# Edits to a minibinder against a Sphingobium universal stress protein

The binder covered a surface of a Sphingobium universal stress protein made up of a strand near the C-terminus, its flanking loops and neighboring helices. The design was a 76-residue minibinder whose fourth strand paired with that target strand.

Target sequence: MTFATILVAIDINDPEHSRSALEAARSLKASQAAATKIHILYVRYYLPVRYAELLSGDFDTQETEEARRRIHDWKIEYGLEDANFVTRRGAVRDEVFEEARRSGADLIIIGSHQPSLSSRMLGSNASAIVRNSPISVLIAREKAAA

Starting binder: MLIRAEKIEEEGLIWYFKFYKLPNGKYRLELEEEDGELDAVLLYDVSGLSEEEAIEFAKEAIKELFKILKNFTKRR

Backbone model:
């Protein structure tokens, strides 16, 4: 019934899905009498090693700082200023499950751009998380534009 | 193993529930709100309950979840 630690998986390059997940996290946190820890995770995709060698030495720092600036604004917008934020490079499913384990999360919230759907109509990352998650998953969707 | 599938209509809301019993003794609840903004997959361990008791527990938990989320999405 009550979720003590919630992991919200977002993608700063997909704001509609990210906002839906953050809104659900706000609603659950606000509804619970007990303190709720919110962890926000953004997984950056793998870079092929060849391309990583061509980038400047501060590329990851710049990418991380941009993510922190965007997340700072979203935390304020959704009343989640106390939420922990991490960003990691890797495969989305693996990093989501690893961070859920590290944080002790008992719920994962992910967004979906698709209308109300079975798992086969979700994006590939969301579907993989739903099918394989060791903990409960909430999928927050936005209605399709009219 | 799917053990129950139900369509619930209540106060103008429609939900689709699927209840699975897993090999590890846990239950998996999949639900979809027909025209809403939420789906959920809930995993819970209710060892010691009958299948009917576990299904009833899951139904009550999801009713509370949706009531909470619907109420807060309308705040100003």
């Amino acid at each position: 019934m009550t979720f003590a630690t919630i992991l919200v998986a977002i993608d700063i390059n997909d704001p509609e899905h990210s906002r839906s997940a953050l809104e659900a996290a706000r609603s659950l946190k606000a509804s619970q009498a007990a303190a709720t820890k919110i962890h926000i995770l953004y997984v950056r995709y793998y870079l092929p090693v060849r391309y990583a060698e061509l980038l400047s030495g501060d590329f990851d720092t710049q990418e991380t700082e941009e993510a922190r600036r965007r997340i700072h604004d979203w935390k304020i917008e959704y009343g989640l200023e106390d939420a922990n934020f991490v960003t990691r490079r890797g495969a989305v499913r693996d990093e989501v499950f690893e961070e859920a384990r590290r944080s002790g999360a008992d719920l994962i919230i992910i967004g979906s751009h698709q209308p109300s759907l079975s798992s086969r109509m979700l994006g590939s990352n969301a579907s993989a998380i739903v099918r394989n998650s060791p903990i409960s998953v909430l999928i927050a969707r936005e209605k399709a534009a009219a | 193993m799917l053990i129950r599938a139900e369509k619930i209509e209540e106060e103008g809301l429609i939900w689709y529930f699927k209840f699975y019993k897993l090999p590890n003794g846990k239950y998996r609840l999949e639900l979809e709100e027909e025209d809403g903004e939420l789906d959920a997959v809930l995993l819970y361990d209710v060892s010691g309950l009958s299948e009917e008791e576990a299904i009833e527990f899951a139904k009550e938990a999801i009713k509370e979840l949706f009531k909470i989320l619907k109420n807060f999405t309308k705040r100003r």

All structures and binding outcomes described here came from computation rather than measurement. Each trial edited the incumbent, the best binder up to that point, and was compared with it.

## The paired strand and its flanks

Trial 1 made E37I + V41T, at residues whose backbones hydrogen-bonded to target Arg141 and Val137, respectively. The variant was predicted to engage the target less tightly than the incumbent. It had no reliable pose, leaving the cause unclear.

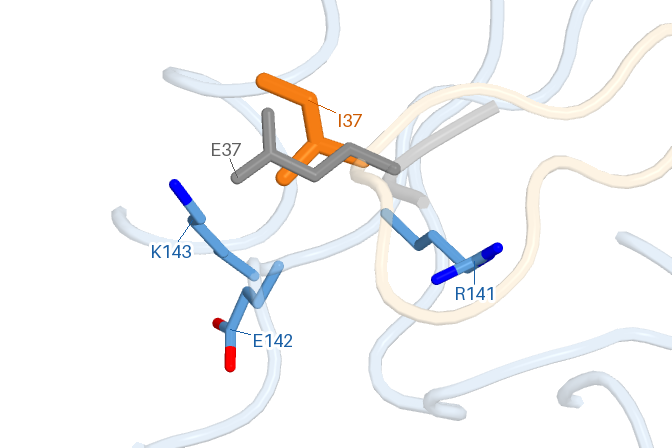
E37I near target Arg141, Glu142 and Lys143, with the old side chain gray, the new one orange and target residues blue. In every panel, a dashed line is a polar contact in that particular model; the discussion ignores those that don't recur across predictions.

Trial 2 made A40K + F72R. Binder Ala40 grazed target Val137 and Leu138, while Phe72 packed against target Ser27, Ala30 and Ser31. The computed outcome was a large loss of binding. No pose was dependable; long, charged side chains may have suited these uncharged surfaces poorly.

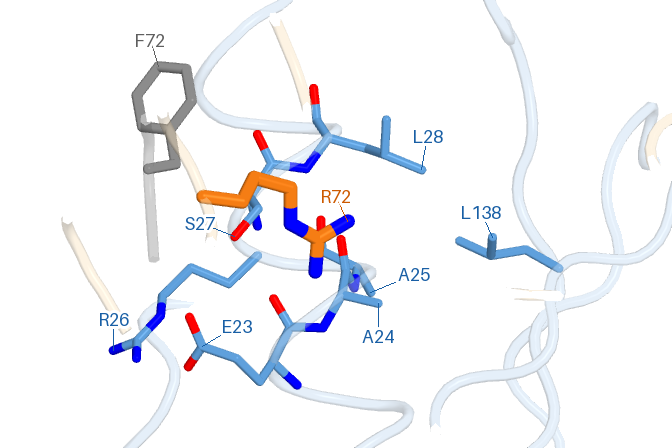
F72R overlaid on the earlier pose, near target Ala24, Ser27, Leu28 and Leu138.

Trial 3 made R28V + E34Q + G36N. Binder Arg28 hydrogen-bonded to the backbone of target Val130, Glu34 had no stable contact, and Gly36 brushed target Arg141. The combination appeared strongly unfavorable to predicted binding. Its placement was uncertain, but valine's side chain could not have supplied arginine's hydrogen bond.

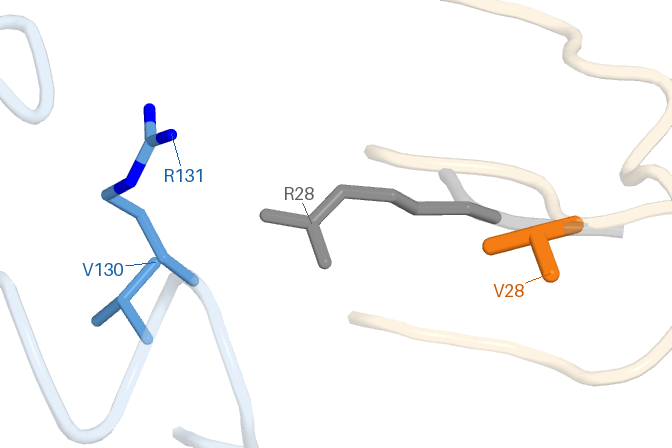
R28V overlaid on the earlier pose, near target Val130 and Arg131.

Trial 4 made R28M + F72N, replacing the same hydrogen-bonding arginine and helix-packing phenylalanine. This binder was predicted to engage the target far less tightly. No reliable pose emerged, and losing either the donor or the aromatic ring could have been responsible.

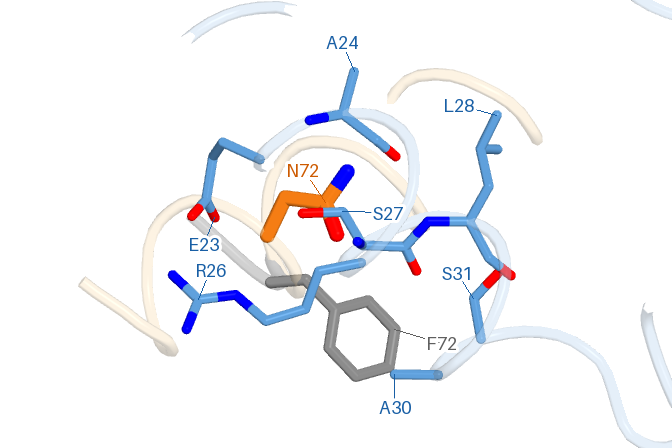
F72N overlaid on the earlier pose, near target Ser27, Ala30 and Ser31.

Trial 5 made E10I + D39L. Binder Glu10 had no stable contact; Asp39 paired with the backbone of target Ile139, packed on Ile139 and Arg141, and formed a salt bridge with Arg141. The computed outcome was a large gain in binding, and the variant became the incumbent. Leu39 kept the pairing and packing without the bridge, while Ile10 stayed clear of the target. The pose shifted, bringing binder Ile68, Leu69 and Phe72 against target Ser27, Ala24 and Leu138, respectively. Leucine plausibly matched Ile139 and the aliphatic stem of Arg141 better, although neither edit was tested alone.

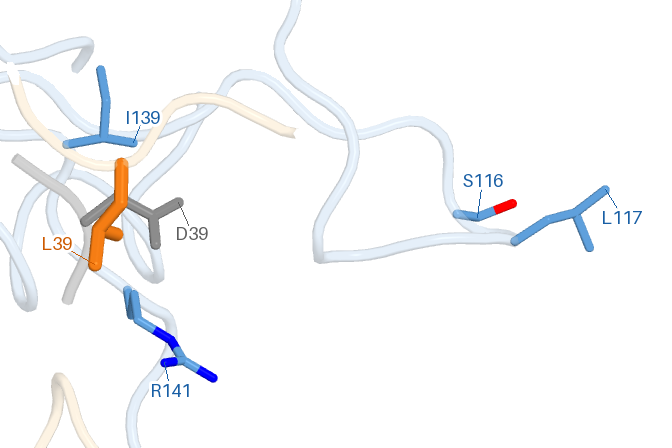
D39L beside target Ile139 and Arg141.

Trial 6 made G36E + L43Y. Binder Gly36 now lacked stable contacts; Leu43 packed on target Pro134 and Ile135 and hydrogen-bonded through its backbone to Ser136. The pair seemed inconsequential for predicted binding and was not retained. Tyr43 kept those contacts and added a hydrogen bond to the target Ser133 backbone, while Glu36 stayed free. Target Leu138 gained binder Ala40 but lost Phe72, so the changes may have offset each other.

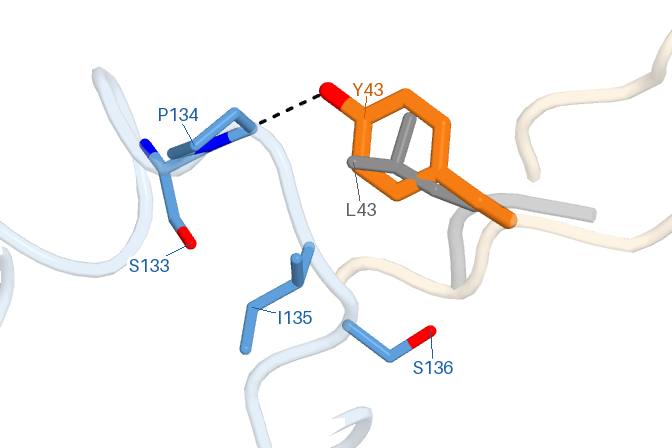
L43Y beside target Ser133, Pro134, Ile135 and Ser136.

Trial 7 made E33A + L38I + A40K. Binder Glu33 grazed target Arg141, Leu38 packed on target Val130, and Ala40 lightly met target Val137 and Leu138. The variant was predicted to bind far less tightly. It lacked a dependable pose, like the earlier Lys40 variant, suggesting little tolerance for lysine there.

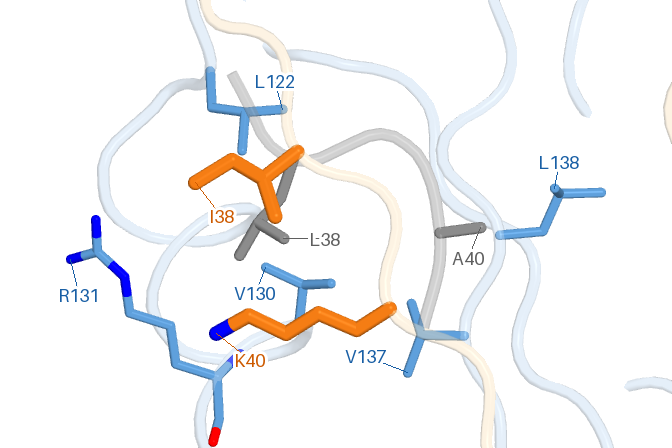
A40K + L38I overlaid on the earlier pose, near target Val130, Val137 and Leu138.

Trial 8 made W15F + L39I + L69M. Binder Trp15 had no stable contact, Leu39 packed on target Ile139 and Arg141, and Leu69 on target Ala24 and Leu28. The modelled result was a large loss of binding. Met69 added target Leu138, but Ile39 retained only backbone pairing, and binder Leu43 lost target Pro134. Isoleucine branches closer to the backbone than leucine and may have fitted less well.

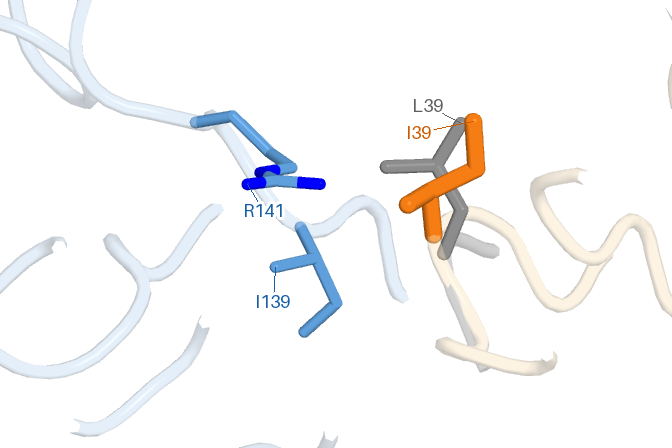
L39I near target Ile139 and Arg141.

## The target's N-terminus and helix face

Trial 9 made D35T + L42F + L43Y. Binder Asp35 had no stable contact, Leu42 packed on target Met1, and Leu43 lay against target Pro134, Ile135 and Ser136. The set appeared favorable to predicted binding and was carried forward. Phe42 reached target Met1, Phe3 and Ser136, Tyr43 again bonded to target Ser133, and Thr35 stayed free. Binder Leu38 and Ala40 gained packing on target Arg131 and Leu138, respectively. Because L43Y had belonged to a neutral pair, the broader packing of Phe42 was a likely, though not isolated, contributor.

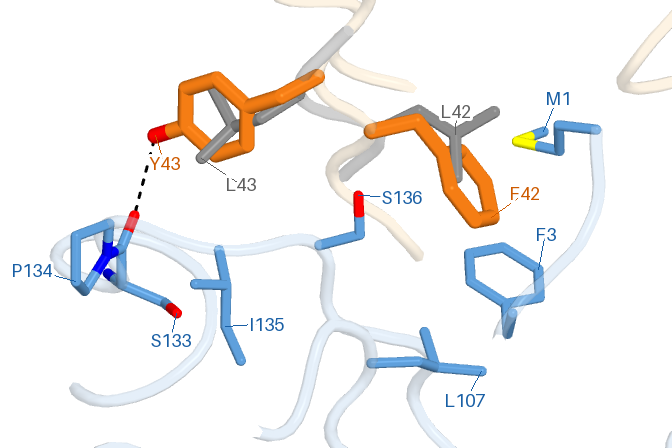
L42F + L43Y beside target Met1, Phe3, Ser133, Pro134 and Ser136.

Trial 10 made V46I + A54M + I68F. Of the old residues, only binder Ile68 steadily touched the target, at Ser27, Leu28 and Ser31. The variant was expected to engage the target less tightly. Phe68 kept only Ser31, and binder Ala40, Phe42 and Leu69 lost some packing, although binder Asn71 reached target Arg141. The ring may have been too bulky for the helix face.

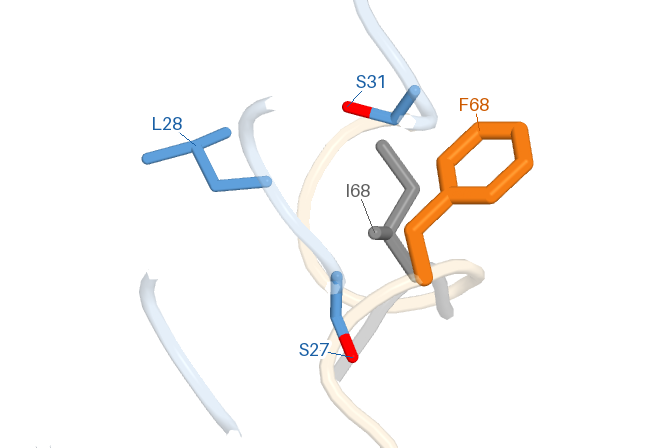
I68F near target Ser27, Leu28 and Ser31.

## The strand edge and the region around target Arg141

Trial 11 made E33K + L39E + V41E. Binder Glu33 now formed a salt bridge with target Arg141; the paired strand residues Leu39 and Val41 packed on target Ile139 and Arg141, and on target Val130, respectively. The computed outcome was a large loss of binding. Without a reliable pose, charge repulsion at Arg141 and burial of acidic groups remained only possible explanations.

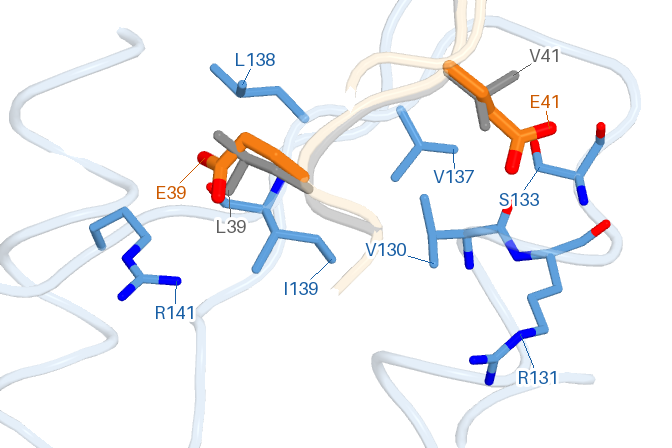
L39E + V41E overlaid on the earlier pose, near target Val130, Val137, Ile139 and Arg141.

Trial 12 made F66M + N71H + R76E. Binder Phe66 grazed target Leu138, and Asn71 and Arg76 brushed target Lys143. The edits seemed inconsequential for predicted binding and were not kept. None of the replacements made stable contact, and binder Phe42 lost target Ser136. These positions were probably peripheral.

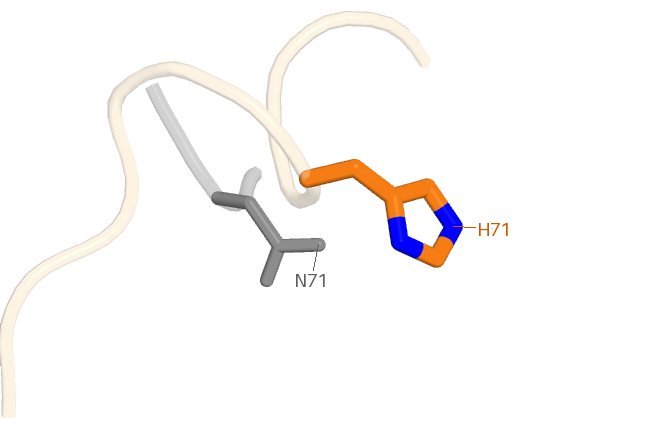
N71H, with no target residue near enough to be drawn.

Trial 13 made R28V + E33D + L38F. Binder Arg28 now hydrogen-bonded to the target Arg131 backbone, Glu33 bridged to target Arg141, and Leu38 packed on target Val130 and Arg131. The variant was predicted to bind less tightly. Asp33 and Phe38 preserved their predecessors' contacts, but Val28 made none, and binder Leu39 lost its packing on target Ile139. As in trials 3 and 4, removing Arg28 may have cost a useful anchor.

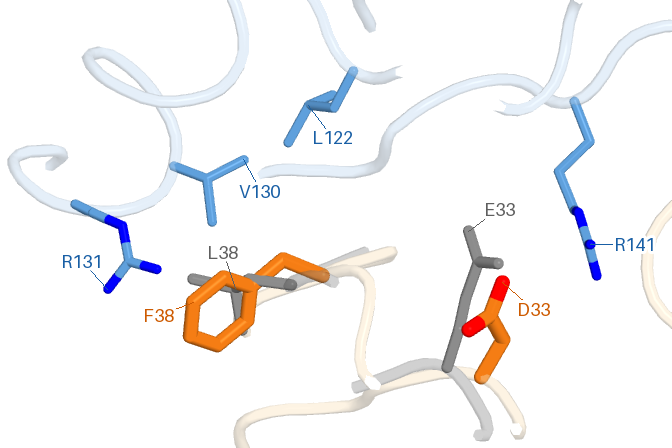
L38F + E33D beside target Val130, Arg131 and Arg141.

Trial 14 made L39V + V41L + F72L. Binder Leu39 packed on target Ile139 and Arg141, Val41 on target Val130, and Phe72 on target Ala24, Leu138 and Ala140. The modelled outcome was a loss of binding. Leu41 added packing on target Val137, but Val39 packed on Val130 instead of its former partners, and Leu72 missed Ala24. Binder Glu33 and Leu38 also lost their contacts. The smaller side chains at 39 and 72 probably covered the surface less well.

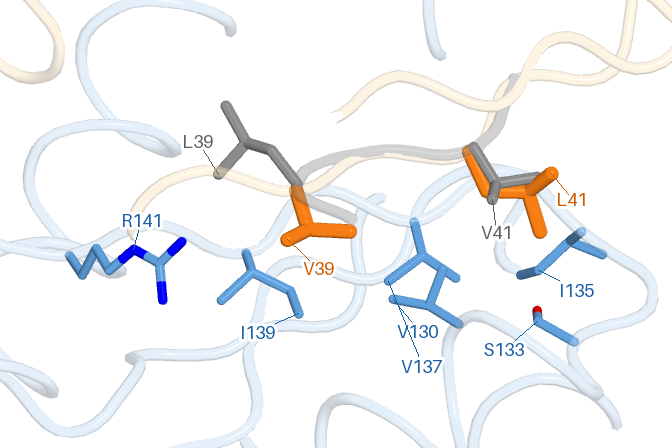
L39V + V41L beside target Val130, Val137, Ile139 and Arg141.

Trial 15 made L38N + V41Q + Y43M. Binder Leu38 and Val41 both packed on target Val130, while Tyr43 spanned target Ser133 to Ser136. The set appeared strongly unfavorable to predicted binding. Asn38 left Val130, Met43 lost target Ser133 and Pro134, and binder Leu39 lost its packing. A new hydrogen bond from Gln41 to the target Ile135 backbone apparently did not compensate for reduced hydrophobic contact.

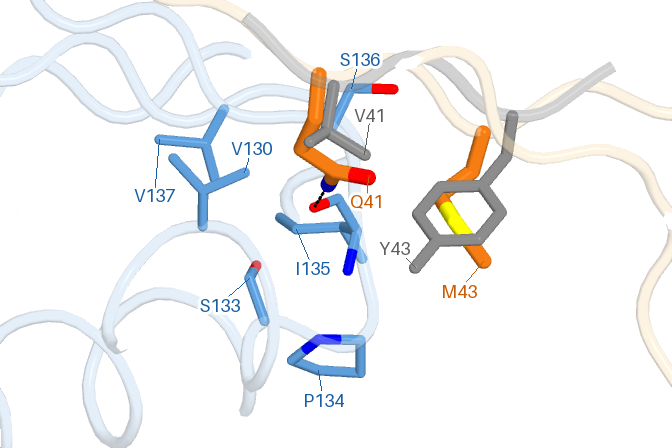
V41Q + Y43M beside target Val130, Pro134, Ile135 and Val137.

## Both sides of the helix–strand interface

Trial 16 made E33A + L39T + F72Y. Binder Glu33 and Leu39 both contacted target Arg141, Leu39 also met Ile139, and Phe72 rested on target Ala24, Leu138 and Ala140. The variant was predicted to engage the target less tightly. The salt bridge disappeared, Thr39 kept only backbone pairing, and Tyr72 moved to target Arg26 and Ser27, hydrogen-bonding to the former. Its hydroxyl may have been unsuited to the nonpolar site it left.

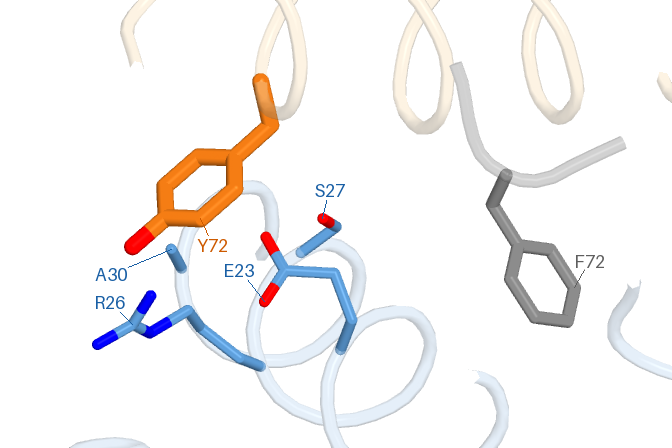
F72Y near target Arg26 and Ser27, with the old binder overlaid on the new pose.

Trial 17 made A40L + A61K + R75V. Binder Ala40 packed on target Leu138, Ala61 on target Met1, and Arg75 lay near the like-charged target Arg141. The computed result was a large loss of binding. No pose was reliable, but the larger side chains at 40 or 61 may have crowded the interface.

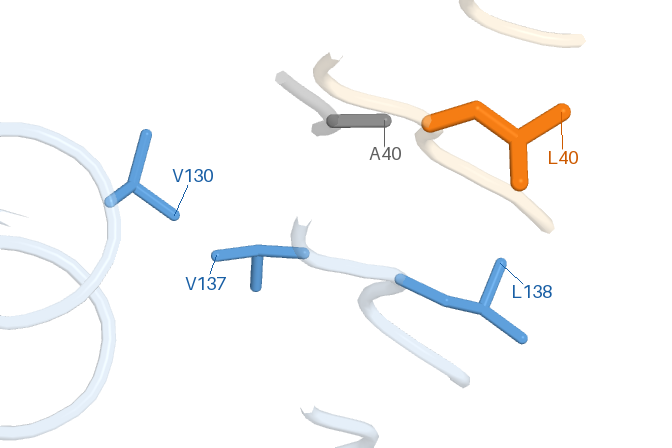
A40L near target Val130, Val137 and Leu138.

Trial 18 made L39A + Y43H + N71I. Binder Leu39 packed on target Ile139 and Arg141, Tyr43 spanned target Ser133 to Ser136, and Asn71 grazed target Lys143. The set seemed strongly unfavorable to predicted binding. His43 reproduced tyrosine's contacts, but Ala39 kept only backbone pairing, the pose shifted, and binder Glu33 and Leu38 lost their contacts. Truncation at 39 was the likeliest cause.

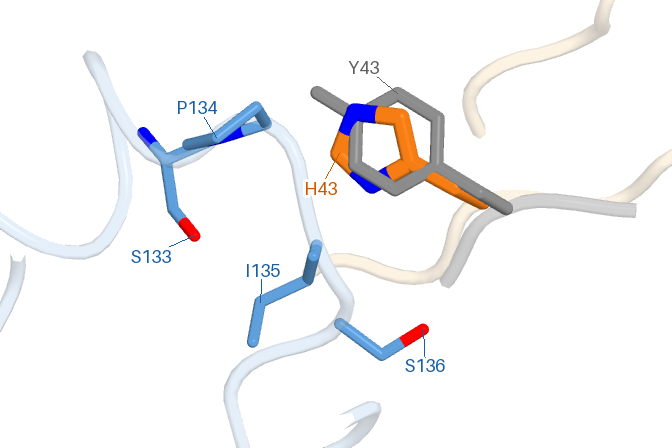
Y43H beside target Ser133, Pro134, Ile135 and Ser136.

## What the target wants from a binder

The best design came from trial 9 and carried E10I + D35T + D39L + L42F + L43Y. It had a confidently modelled interface and was predicted to bind far better than the start.

Final binder: MLIRAEKIEIEGLIWYFKFYKLPNGKYRLELEEETGELLAVFYYDVSGLSEEEAIEFAKEAIKELFKILKNFTKRR

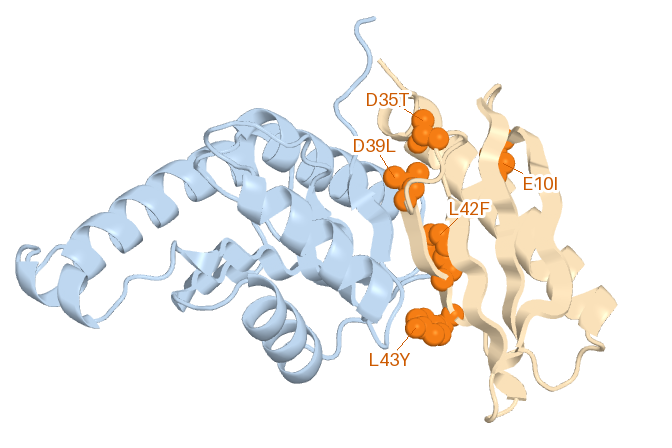
The final complex, with the target pale blue, the binder pale orange and side chains that differ from the start as orange spheres.

The predictions favored a binder strand paired with target Ser136, Val137 and Ile139 and lined with well-fitted, mostly hydrophobic side chains. These were leucine at 39 against target Ile139 and Arg141, a small alanine at 40, Leu38 and Val41 over target Val130, and phenylalanine at 42 against target Met1 and Phe3. Leucine or tyrosine served at 43. On the binder helix, Ile68 and Leu69 covered the target helix around Leu28, while Phe72 linked target Ala24 to Leu138 and Ala140. At the rim, the predictions favored a hydrogen-bond donor at 28 and acidic residues at 33 and 37 facing target Arg141.

Because edits always came in groups, individual preferences remained inferences. The predictions argued against shortening or β-branching the side chain at 39, enlarging 40 or 68, removing Arg28, and placing polar or charged groups at 38, 41 or 72.